Reading a nanobody interface on a DUF3349 protein

The target is a DUF3349 domain-containing protein from Parazoarcus communis, possibly just one domain of it, and the binder is a nanobody. Every structure and binding outcome described here comes from computation, not measurement.

Target sequence: MQMGVEPYTAEPARAVSALLHLLSRFPARQSPAIAQAIVAHLRLVGDDPQIAGCIRESAADLVAEWEAYAVLSELEASGNSTRCC

Starting nanobody: QVQLQESGGGLVQPGGSLRLSCAASGSFSRILVMGWYRQDPGKGRELVALILSSGITNYAGSVKGRFTISRDNAKNTVYLEMSSLKPEDTAVYYCNALIKLAPFKKENFWGQGTQVTVSS

This is the structural model for those sequences.
Amino acid sequence: MQMGVEPYTAEPARAVSALLHLLSRFPARQSPAIAQAIVAHLRLVGDDPQIAGCIRESAADLVAEWEAYAVLSELEASGNSTRCC
Amino acid sequence: QVQLQESGGGLVQPGGSLRLSCAASGSFSRILVMGWYRQDPGKGRELVALILSSGITNYAGSVKGRFTISRDNAKNTVYLEMSSLKPEDTAVYYCNALIKLAPFKKENFWGQGTQVTVSS
Repeated sequence: MQMGVEPYTAEPARAVSALLHLLSRFPARQSPAIAQAIVAHLRLVGDDPQIAGCIRESAADLVAEWEAYAVLSELEASGNSTRCC
Repeated sequence: QVQLQESGGGLVQPGGSLRLSCAASGSFSRILVMGWYRQDPGKGRELVALILSSGITNYAGSVKGRFTISRDNAKNTVYLEMSSLKPEDTAVYYCNALIKLAPFKKENFWGQGTQVTVSS
């Protein structure tokens, strides 16, 4: 009964798997926490040299998009000004 | 060289509606984020709404339910439909776009601004 446990070296695949689930959940629950998790996982994918360059480039683009989204959510949640550069 | 051109501002009575447009032109790979900011005299610019390349939107609390942002990727154009306008919506509205110029090269661009005035 014991298990083959997937080697820990599959961390890039786990990050992609988590990212896919987060993106699937976001439309139904558009929380700042989910947006921040999306950014964090996109950064993991984009910074991992084991991942193909075209995927890392796409992740970098999406980091820029989701960071913009998340900043507005954070400003509104904190009651601070929405002014930014 | 990238340019953003706003249009659609003007004078409107409280409760009225306006539609702002902003078209991007020039040499670039794609537009990642488009959005609208507004600025009162003597104050900094306030982010009003943004839209991601996927169509996902976010809004400042002061405009939720009254303003709708949308984009037409084929025309590189963003729209802001403003309804139930209030005097406090009076401002110069600026289009902003985060644009990918090349792989791993992105830059923010701004329009010239269009005046929206809401008064009786």

The site is largely helical. It offers the target's acidic Glu57, Asp61, Glu65 and Glu76, the nonpolar surfaces of Phe26, Ala64, Trp66, Ala68, Tyr69 and Leu72, and a loop from Thr82 to Cys85. The nanobody meets it with its framework and its three binding loops, CDR1, CDR2 and CDR3. Numbering runs sequentially along each chain, without an antibody scheme. Each trial alters the incumbent, the best nanobody so far.

Is the variant with serine 53 to tyrosine a stronger binder? No, it is predicted to bind about as well. In CDR2, Ser53 hydrogen bonds to the target's Glu65 through both backbone and side chain. Tyrosine keeps only the backbone bond, so the serine hydroxyl appears dispensable here. The starting design remains the incumbent.

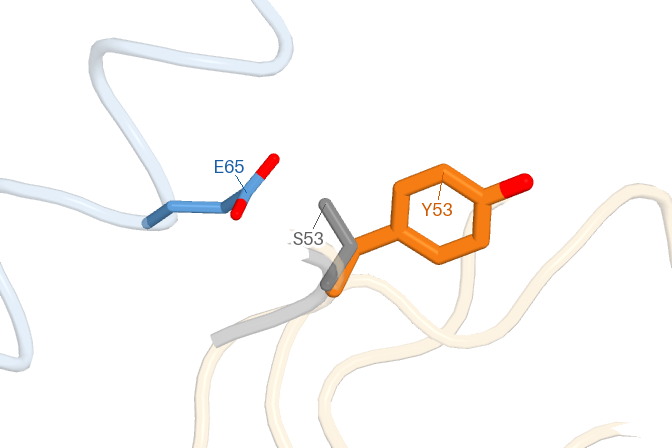
Serine 53 to tyrosine beside the target's Glu65, with the old side chain gray, the new one orange and target residues blue. Here and below, any dashes link polar atoms that lie close in one sampled model; the discussion ignores those that don't recur across predictions.

What do leucine 32 to isoleucine and tyrosine 59 to proline together do to complex formation? It is predicted to be strongly disfavoured. In CDR1, Ile32 lies against the target's Asp61 and Glu65 as leucine did, while position 59 in CDR2 hardly reaches the target with either residue. Proline might distort CDR2, whose Leu50 loses the target's Tyr69, but neither substitution can be blamed alone.

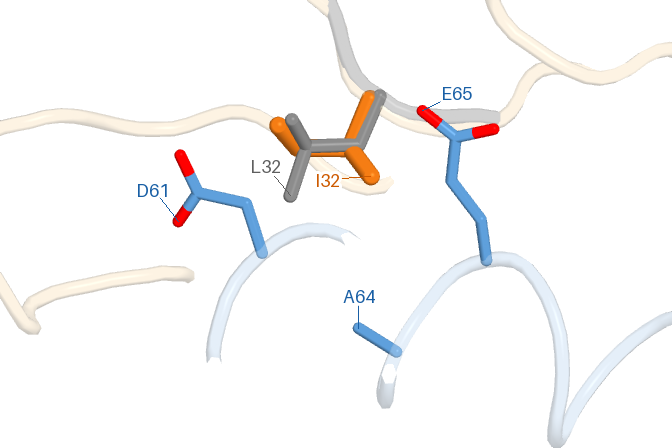
Leucine 32 to isoleucine, with the target's Asp61, Ala64 and Glu65.

Does serine 53 to glutamine damage binding? It does; predicted binding suffers. Glutamine retains only the backbone hydrogen bond to the target's Glu65, and the binder's Leu32 slips off that glutamate. Tyrosine did both without penalty, so these contacts do not explain the difference.

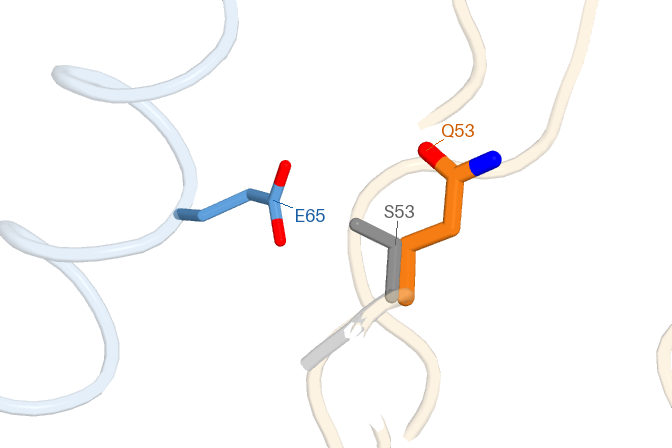
Serine 53 to glutamine, with the target's Glu65.

Would you call leucine 32 to phenylalanine, with lysine 105 to arginine, a gain or a loss? Seemingly a large loss in predicted binding. Phe32 still rests on the target's Asp61 and Glu65, and position 105 in CDR3 has no lasting contact before or after. The binder's Arg30, however, loses its salt bridge to Asp61. The ring may disturb its neighbour, though the pair leaves the cause open.

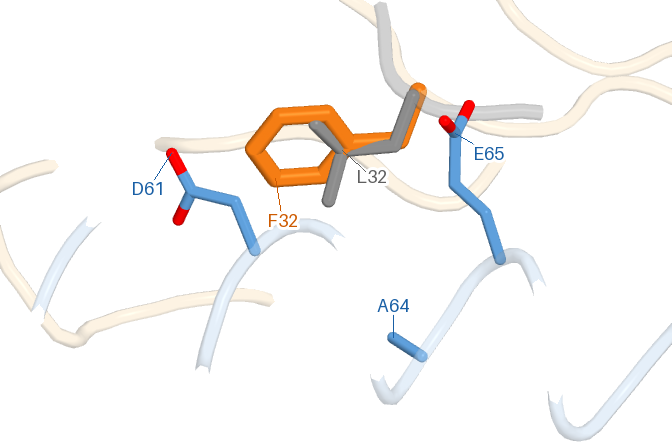
Leucine 32 to phenylalanine, with the target's Asp61, Ala64 and Glu65.

Do serine 53 to glycine and threonine 57 to isoleucine make a stronger binder? No, the prediction is a weaker one. Gly53 keeps the backbone bond to the target's Glu65, and the binder's Ser54 adds its own, but the side-chain bond is gone. Position 57, also in CDR2, only grazes the target's Tyr69 either way. Glycine may loosen the loop, or isoleucine may suit it poorly.

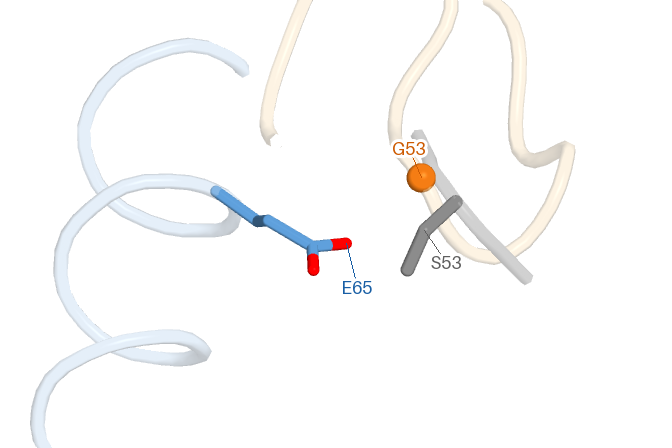
Serine 53 to glycine, with the target's Glu65.

How does isoleucine 56 to valine affect complex formation? It is predicted to leave it essentially unaffected. Ile56 in CDR2 nestles against the target's aromatic Phe26, Trp66 and Tyr69. The shorter valine gives up Phe26 but holds the others, suggesting that Phe26 contributes little. Isoleucine stays.

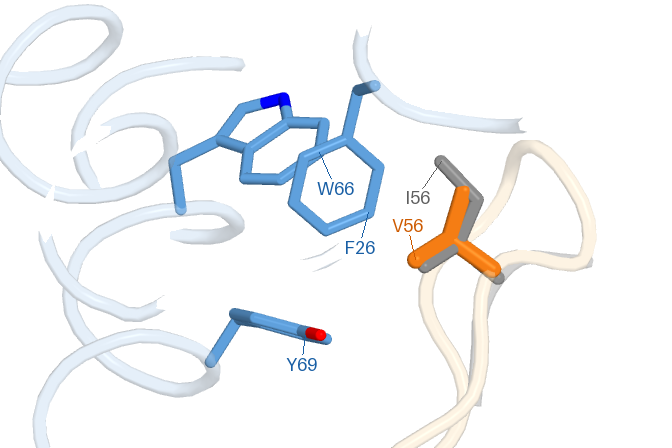
Isoleucine 56 to valine, with the target's Phe26, Trp66 and Tyr69.

Does leucine 32 to proline harm binding? It does; predicted binding suffers badly. Proline still touches the target's Glu65 but no longer Asp61, and a new salt bridge from the binder's Lys106 to Asp61 does not rescue it. Proline restricts the backbone and lacks an amide hydrogen, so the cost may lie in the shape of CDR1.

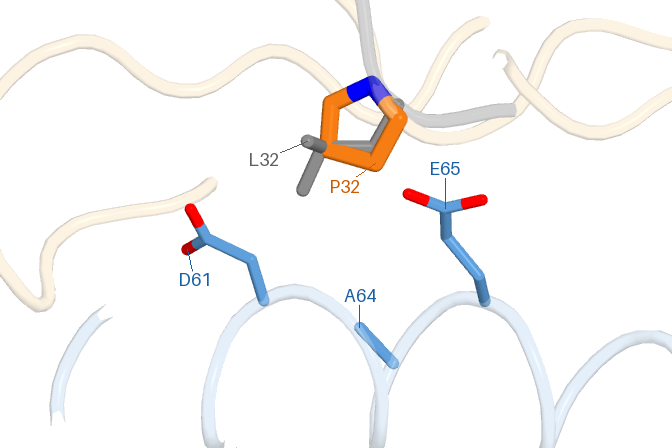
Leucine 32 to proline, with the target's Asp61, Ala64 and Glu65.

In your view, is lysine 100 to leucine a gain or a loss? Seemingly a severe loss in modelled binding. Lys100 in CDR3 lies along the target's Glu57 and Asp61 and forms salt bridges with them. With leucine, the nanobody cannot be placed reliably on the target at all. The likely reason is that a greasy side chain cannot answer these negative charges.

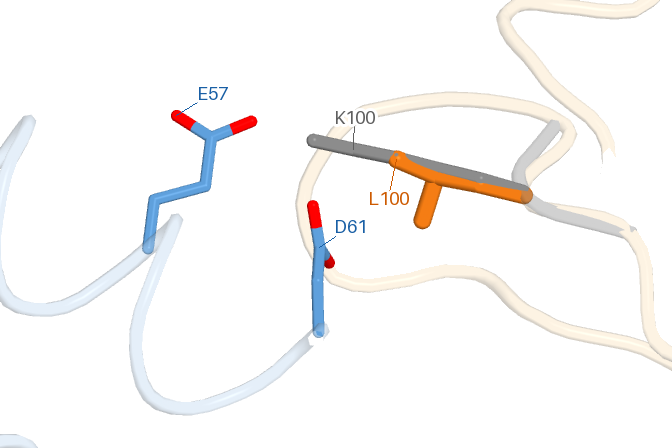
Lysine 100 to leucine, overlaid on the incumbent's pose, with the target's Glu57 and Asp61.

Is the variant with isoleucine 56 to leucine a stronger binder? No, its computed binding is about the same. Leucine covers the target's Phe26, Trp66 and Tyr69 just as isoleucine does. Taken with valine, this suggests that the aromatic patch accepts aliphatic side chains of several shapes. The incumbent is unchanged.

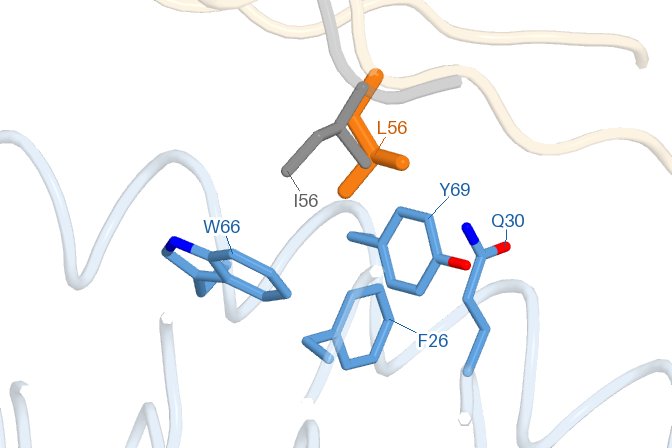
Isoleucine 56 to leucine, with the target's Phe26, Gln30, Trp66 and Tyr69.

What would you predict for complex formation after asparagine 58 to tryptophan? It is predicted to be disfavoured. Asn58 in CDR2 sits against the target's Tyr69 and Leu72, hydrogen bonding to the Tyr69 backbone and to Ser73. Tryptophan keeps the packing but trades those bonds for one to the target's Glu76. The binder's Gly61 loses its bond to Glu76 and Leu50 leaves Tyr69, so the bulky ring may be displacing its neighbours.

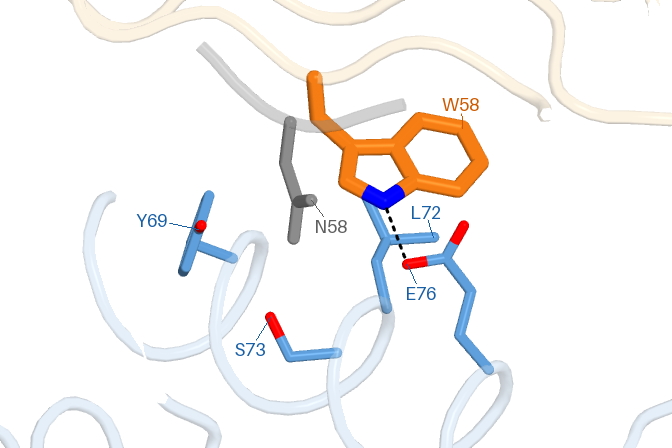
Asparagine 58 to tryptophan, with the target's Tyr69, Leu72, Ser73 and Glu76.

Does threonine 57 to alanine damage binding? It doesn't; predicted binding improves, and this variant becomes the incumbent. Both residues merely brush the target's Tyr69. The binder's Lys43 moves away from the like-charged target Arg83, but that also happened with Val56, to no benefit. The contacts offer no clear explanation.

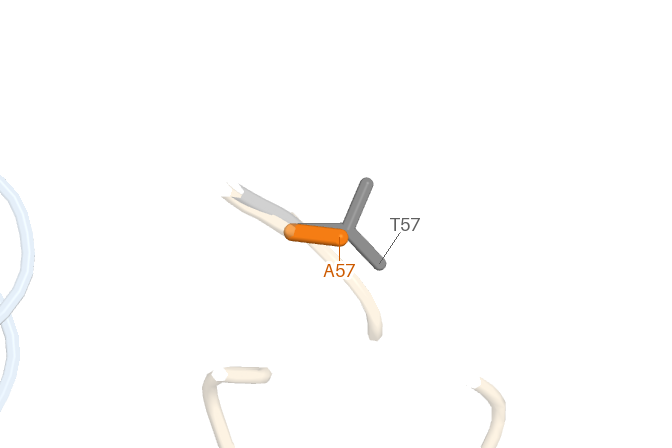
Threonine 57 to alanine, with no target residue near enough to be drawn.

Would you judge serine 53 to asparagine a gain or a loss? Seemingly a loss, as computed against the new incumbent. Asparagine keeps the backbone bond to the target's Glu65 and drops the side-chain bond, while the binder's Lys43 returns to the target's Arg83. Both amides have now fared worse than serine here, although the missing bond alone cannot be why, given tyrosine.

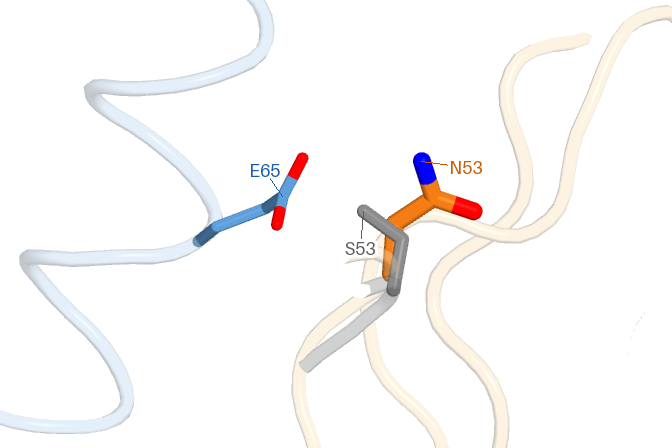
Serine 53 to asparagine, with the target's Glu65.

Do leucine 32 to lysine and leucine 52 to tyrosine give a stronger binder? No, it is predicted to be far weaker. In the incumbent, Leu32 lies on the target's Asp61 and Glu65, and Leu52 in CDR2 fits against Glu65, Trp66 and Tyr69. The variant finds no convincing pose. Lysine might seem suited to the acids, but any such benefit is lost, perhaps through crowding by tyrosine or the removal of Leu32.

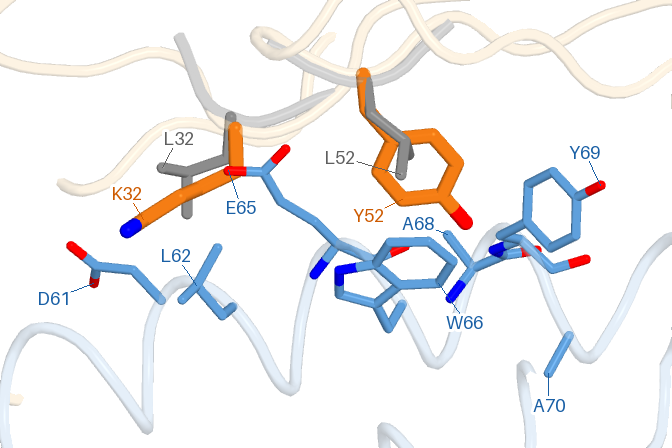
Leucine 52 to tyrosine and leucine 32 to lysine, overlaid on the incumbent's pose, with target residues including Asp61, Glu65, Trp66 and Tyr69.

How do asparagine 58 to methionine and proline 103 to lysine affect complex formation? It is predicted to be favoured, and both pass into the incumbent. Methionine gives up asparagine's hydrogen bonds but stretches across the target's Tyr69, Leu72, Ser73 and Glu76. In CDR3, Lys103 touches the target's Glu57 as proline did, with no salt bridge, while the binder's Phe104 leaves that glutamate. Flexible packing at 58 or added positive charge near the acids could be responsible; the trial cannot separate them.

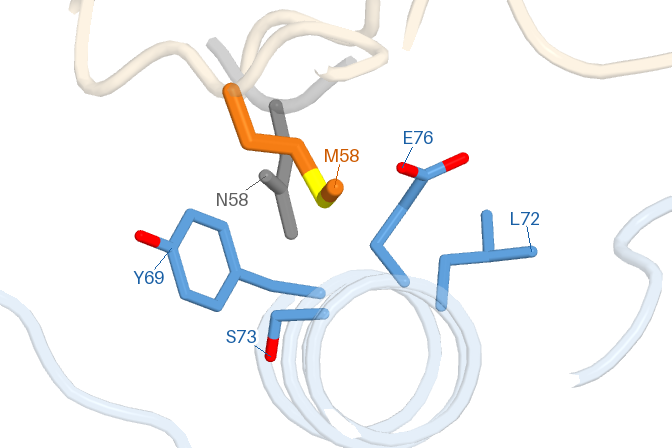
Asparagine 58 to methionine, with the target's Tyr69, Leu72, Ser73 and Glu76.

Is leucine 32 to tyrosine damaging? It is; modelled binding suffers. Leu32 now touches only the target's Glu65, whereas tyrosine also reaches Ala64 and Asp61, hydrogen bonding to the latter. Yet the binder's Lys100 stops packing against Asp61, and its framework Leu47 lets go of the target's Thr82. A richer local contact may come at the price of a poorer overall fit.

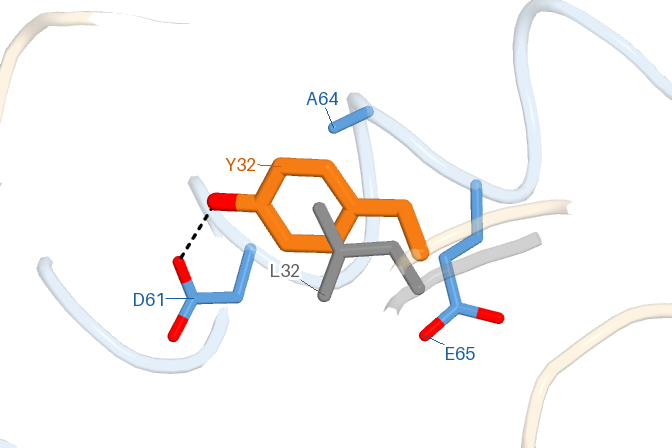
Leucine 32 to tyrosine, with the target's Asp61, Ala64 and Glu65.

Would you count leucine 32 to phenylalanine, with leucine 52 to phenylalanine, as a gain or a loss? Seemingly a heavy loss in predicted binding. Both leucines touch the target's Glu65, and Leu52 also meets Trp66 and Tyr69. With rings in their place, no dependable pose emerges. Crowding is plausible, but position 52 has not been changed without position 32, so its own tolerance is unknown.

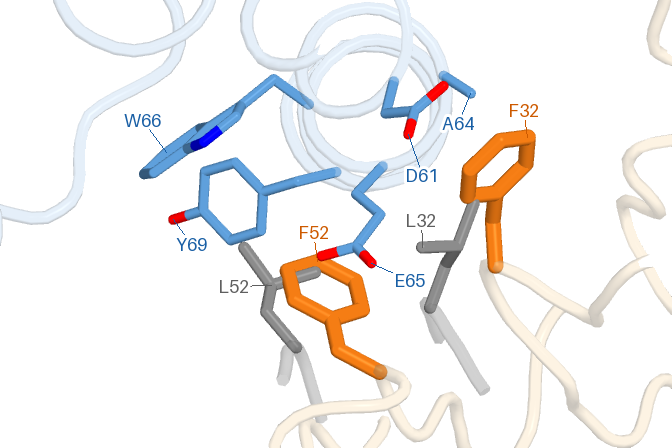
Leucine 52 to phenylalanine and leucine 32 to phenylalanine, with the target's Asp61, Ala64, Glu65, Trp66 and Tyr69.

Is the variant with serine 53 to histidine and alanine 57 to histidine a stronger binder? No, it is expected to bind about as well, so neither is kept. His53 preserves only the backbone bond to the target's Glu65, and His57, like alanine, skims the target's Tyr69. Unless their effects cancel, both positions have room for a ring, which argues against small size being essential at 57.

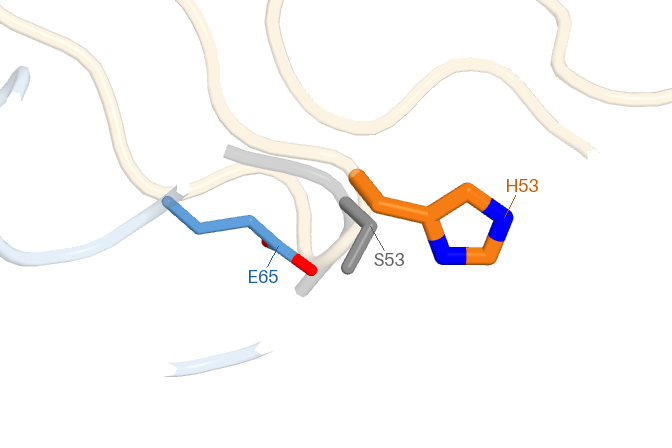
Serine 53 to histidine, with the target's Glu65.

What becomes of complex formation with methionine 58 to valine and lysine 103 to threonine? It is predicted to be strongly disfavoured. Valine holds the target's Tyr69 and Leu72 but falls short of Ser73 and Glu76. Thr103 still touches the target's Glu57, without lysine's charge. Reach and charge vanish together, so either or both may matter.

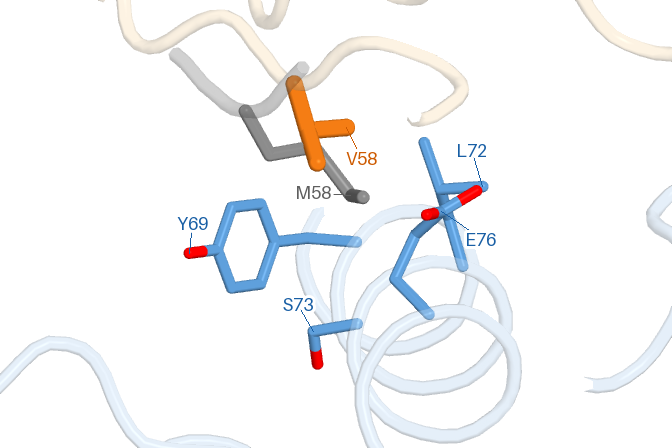
Methionine 58 to valine, with the target's Tyr69, Leu72, Ser73 and Glu76.

Does valine 33 to tyrosine damage binding? It doesn't; computed binding improves, and tyrosine joins the incumbent. In CDR1, Val33 lies against the target's Glu65, whereas tyrosine settles on Ala68, and the binder's Leu50 loses the target's Leu72. Alanine's small side chain leaves a shallow surface on a helix, which a flat ring may cover well.

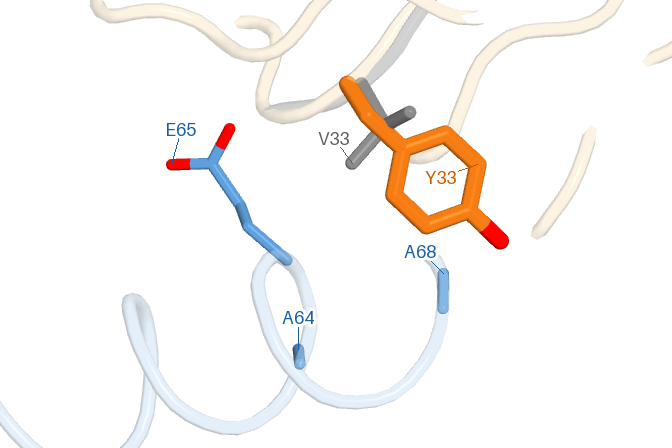
Valine 33 to tyrosine, with the target's Ala64, Glu65 and Ala68.

That variant is the best overall. It carries valine 33 to tyrosine, threonine 57 to alanine, asparagine 58 to methionine and proline 103 to lysine. It is predicted to bind far better than the starting nanobody, with a confidently modelled interface.

Final nanobody: QVQLQESGGGLVQPGGSLRLSCAASGSFSRILYMGWYRQDPGKGRELVALILSSGIAMYAGSVKGRFTISRDNAKNTVYLEMSSLKPEDTAVYYCNALIKLAKFKKENFWGQGTQVTVSS

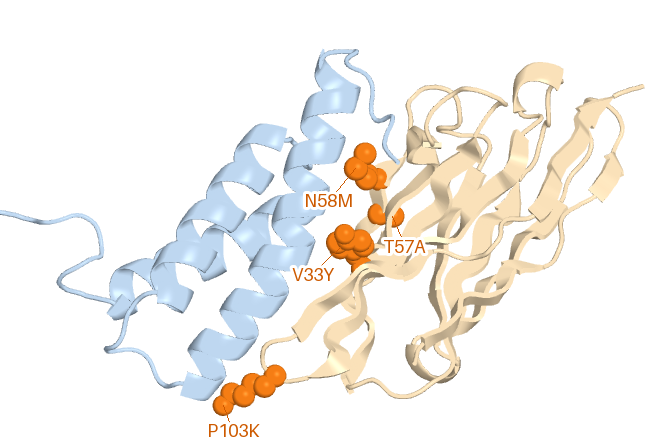
The whole final complex, with the target pale blue, the binder pale orange and side chains that differ from the start as orange spheres.

What, then, does this target want? At its acidic Glu57 and Asp61, the predictions favour positive charge, above all the binder's Lys100, accompanied by Arg30 and Lys106. Over the target's Trp66 and Tyr69 they favour aliphatic side chains: the binder's Leu52, and isoleucine, leucine or valine at 56. They favour Tyr33 over the target's Ala68, Ala57 for reasons that remain unclear, and the long, flexible Met58 together with Lys103.

Beside the target's Glu65, the predictions favour keeping the binder's Leu32, since every variant that replaces it fares worse. Position 53 bonds to that glutamate through its backbone, with serine, tyrosine and apparently histidine all acceptable. The binder's framework also holds the target's loop from Thr82 to Cys85, though no trial substitutes those framework residues.

The predictions argue against leucine at 100, proline or tyrosine at 32, amides at 53, tryptophan at 58, and Val58 combined with Thr103. Aromatic rings at 52 are suspect, but only on the evidence of paired substitutions.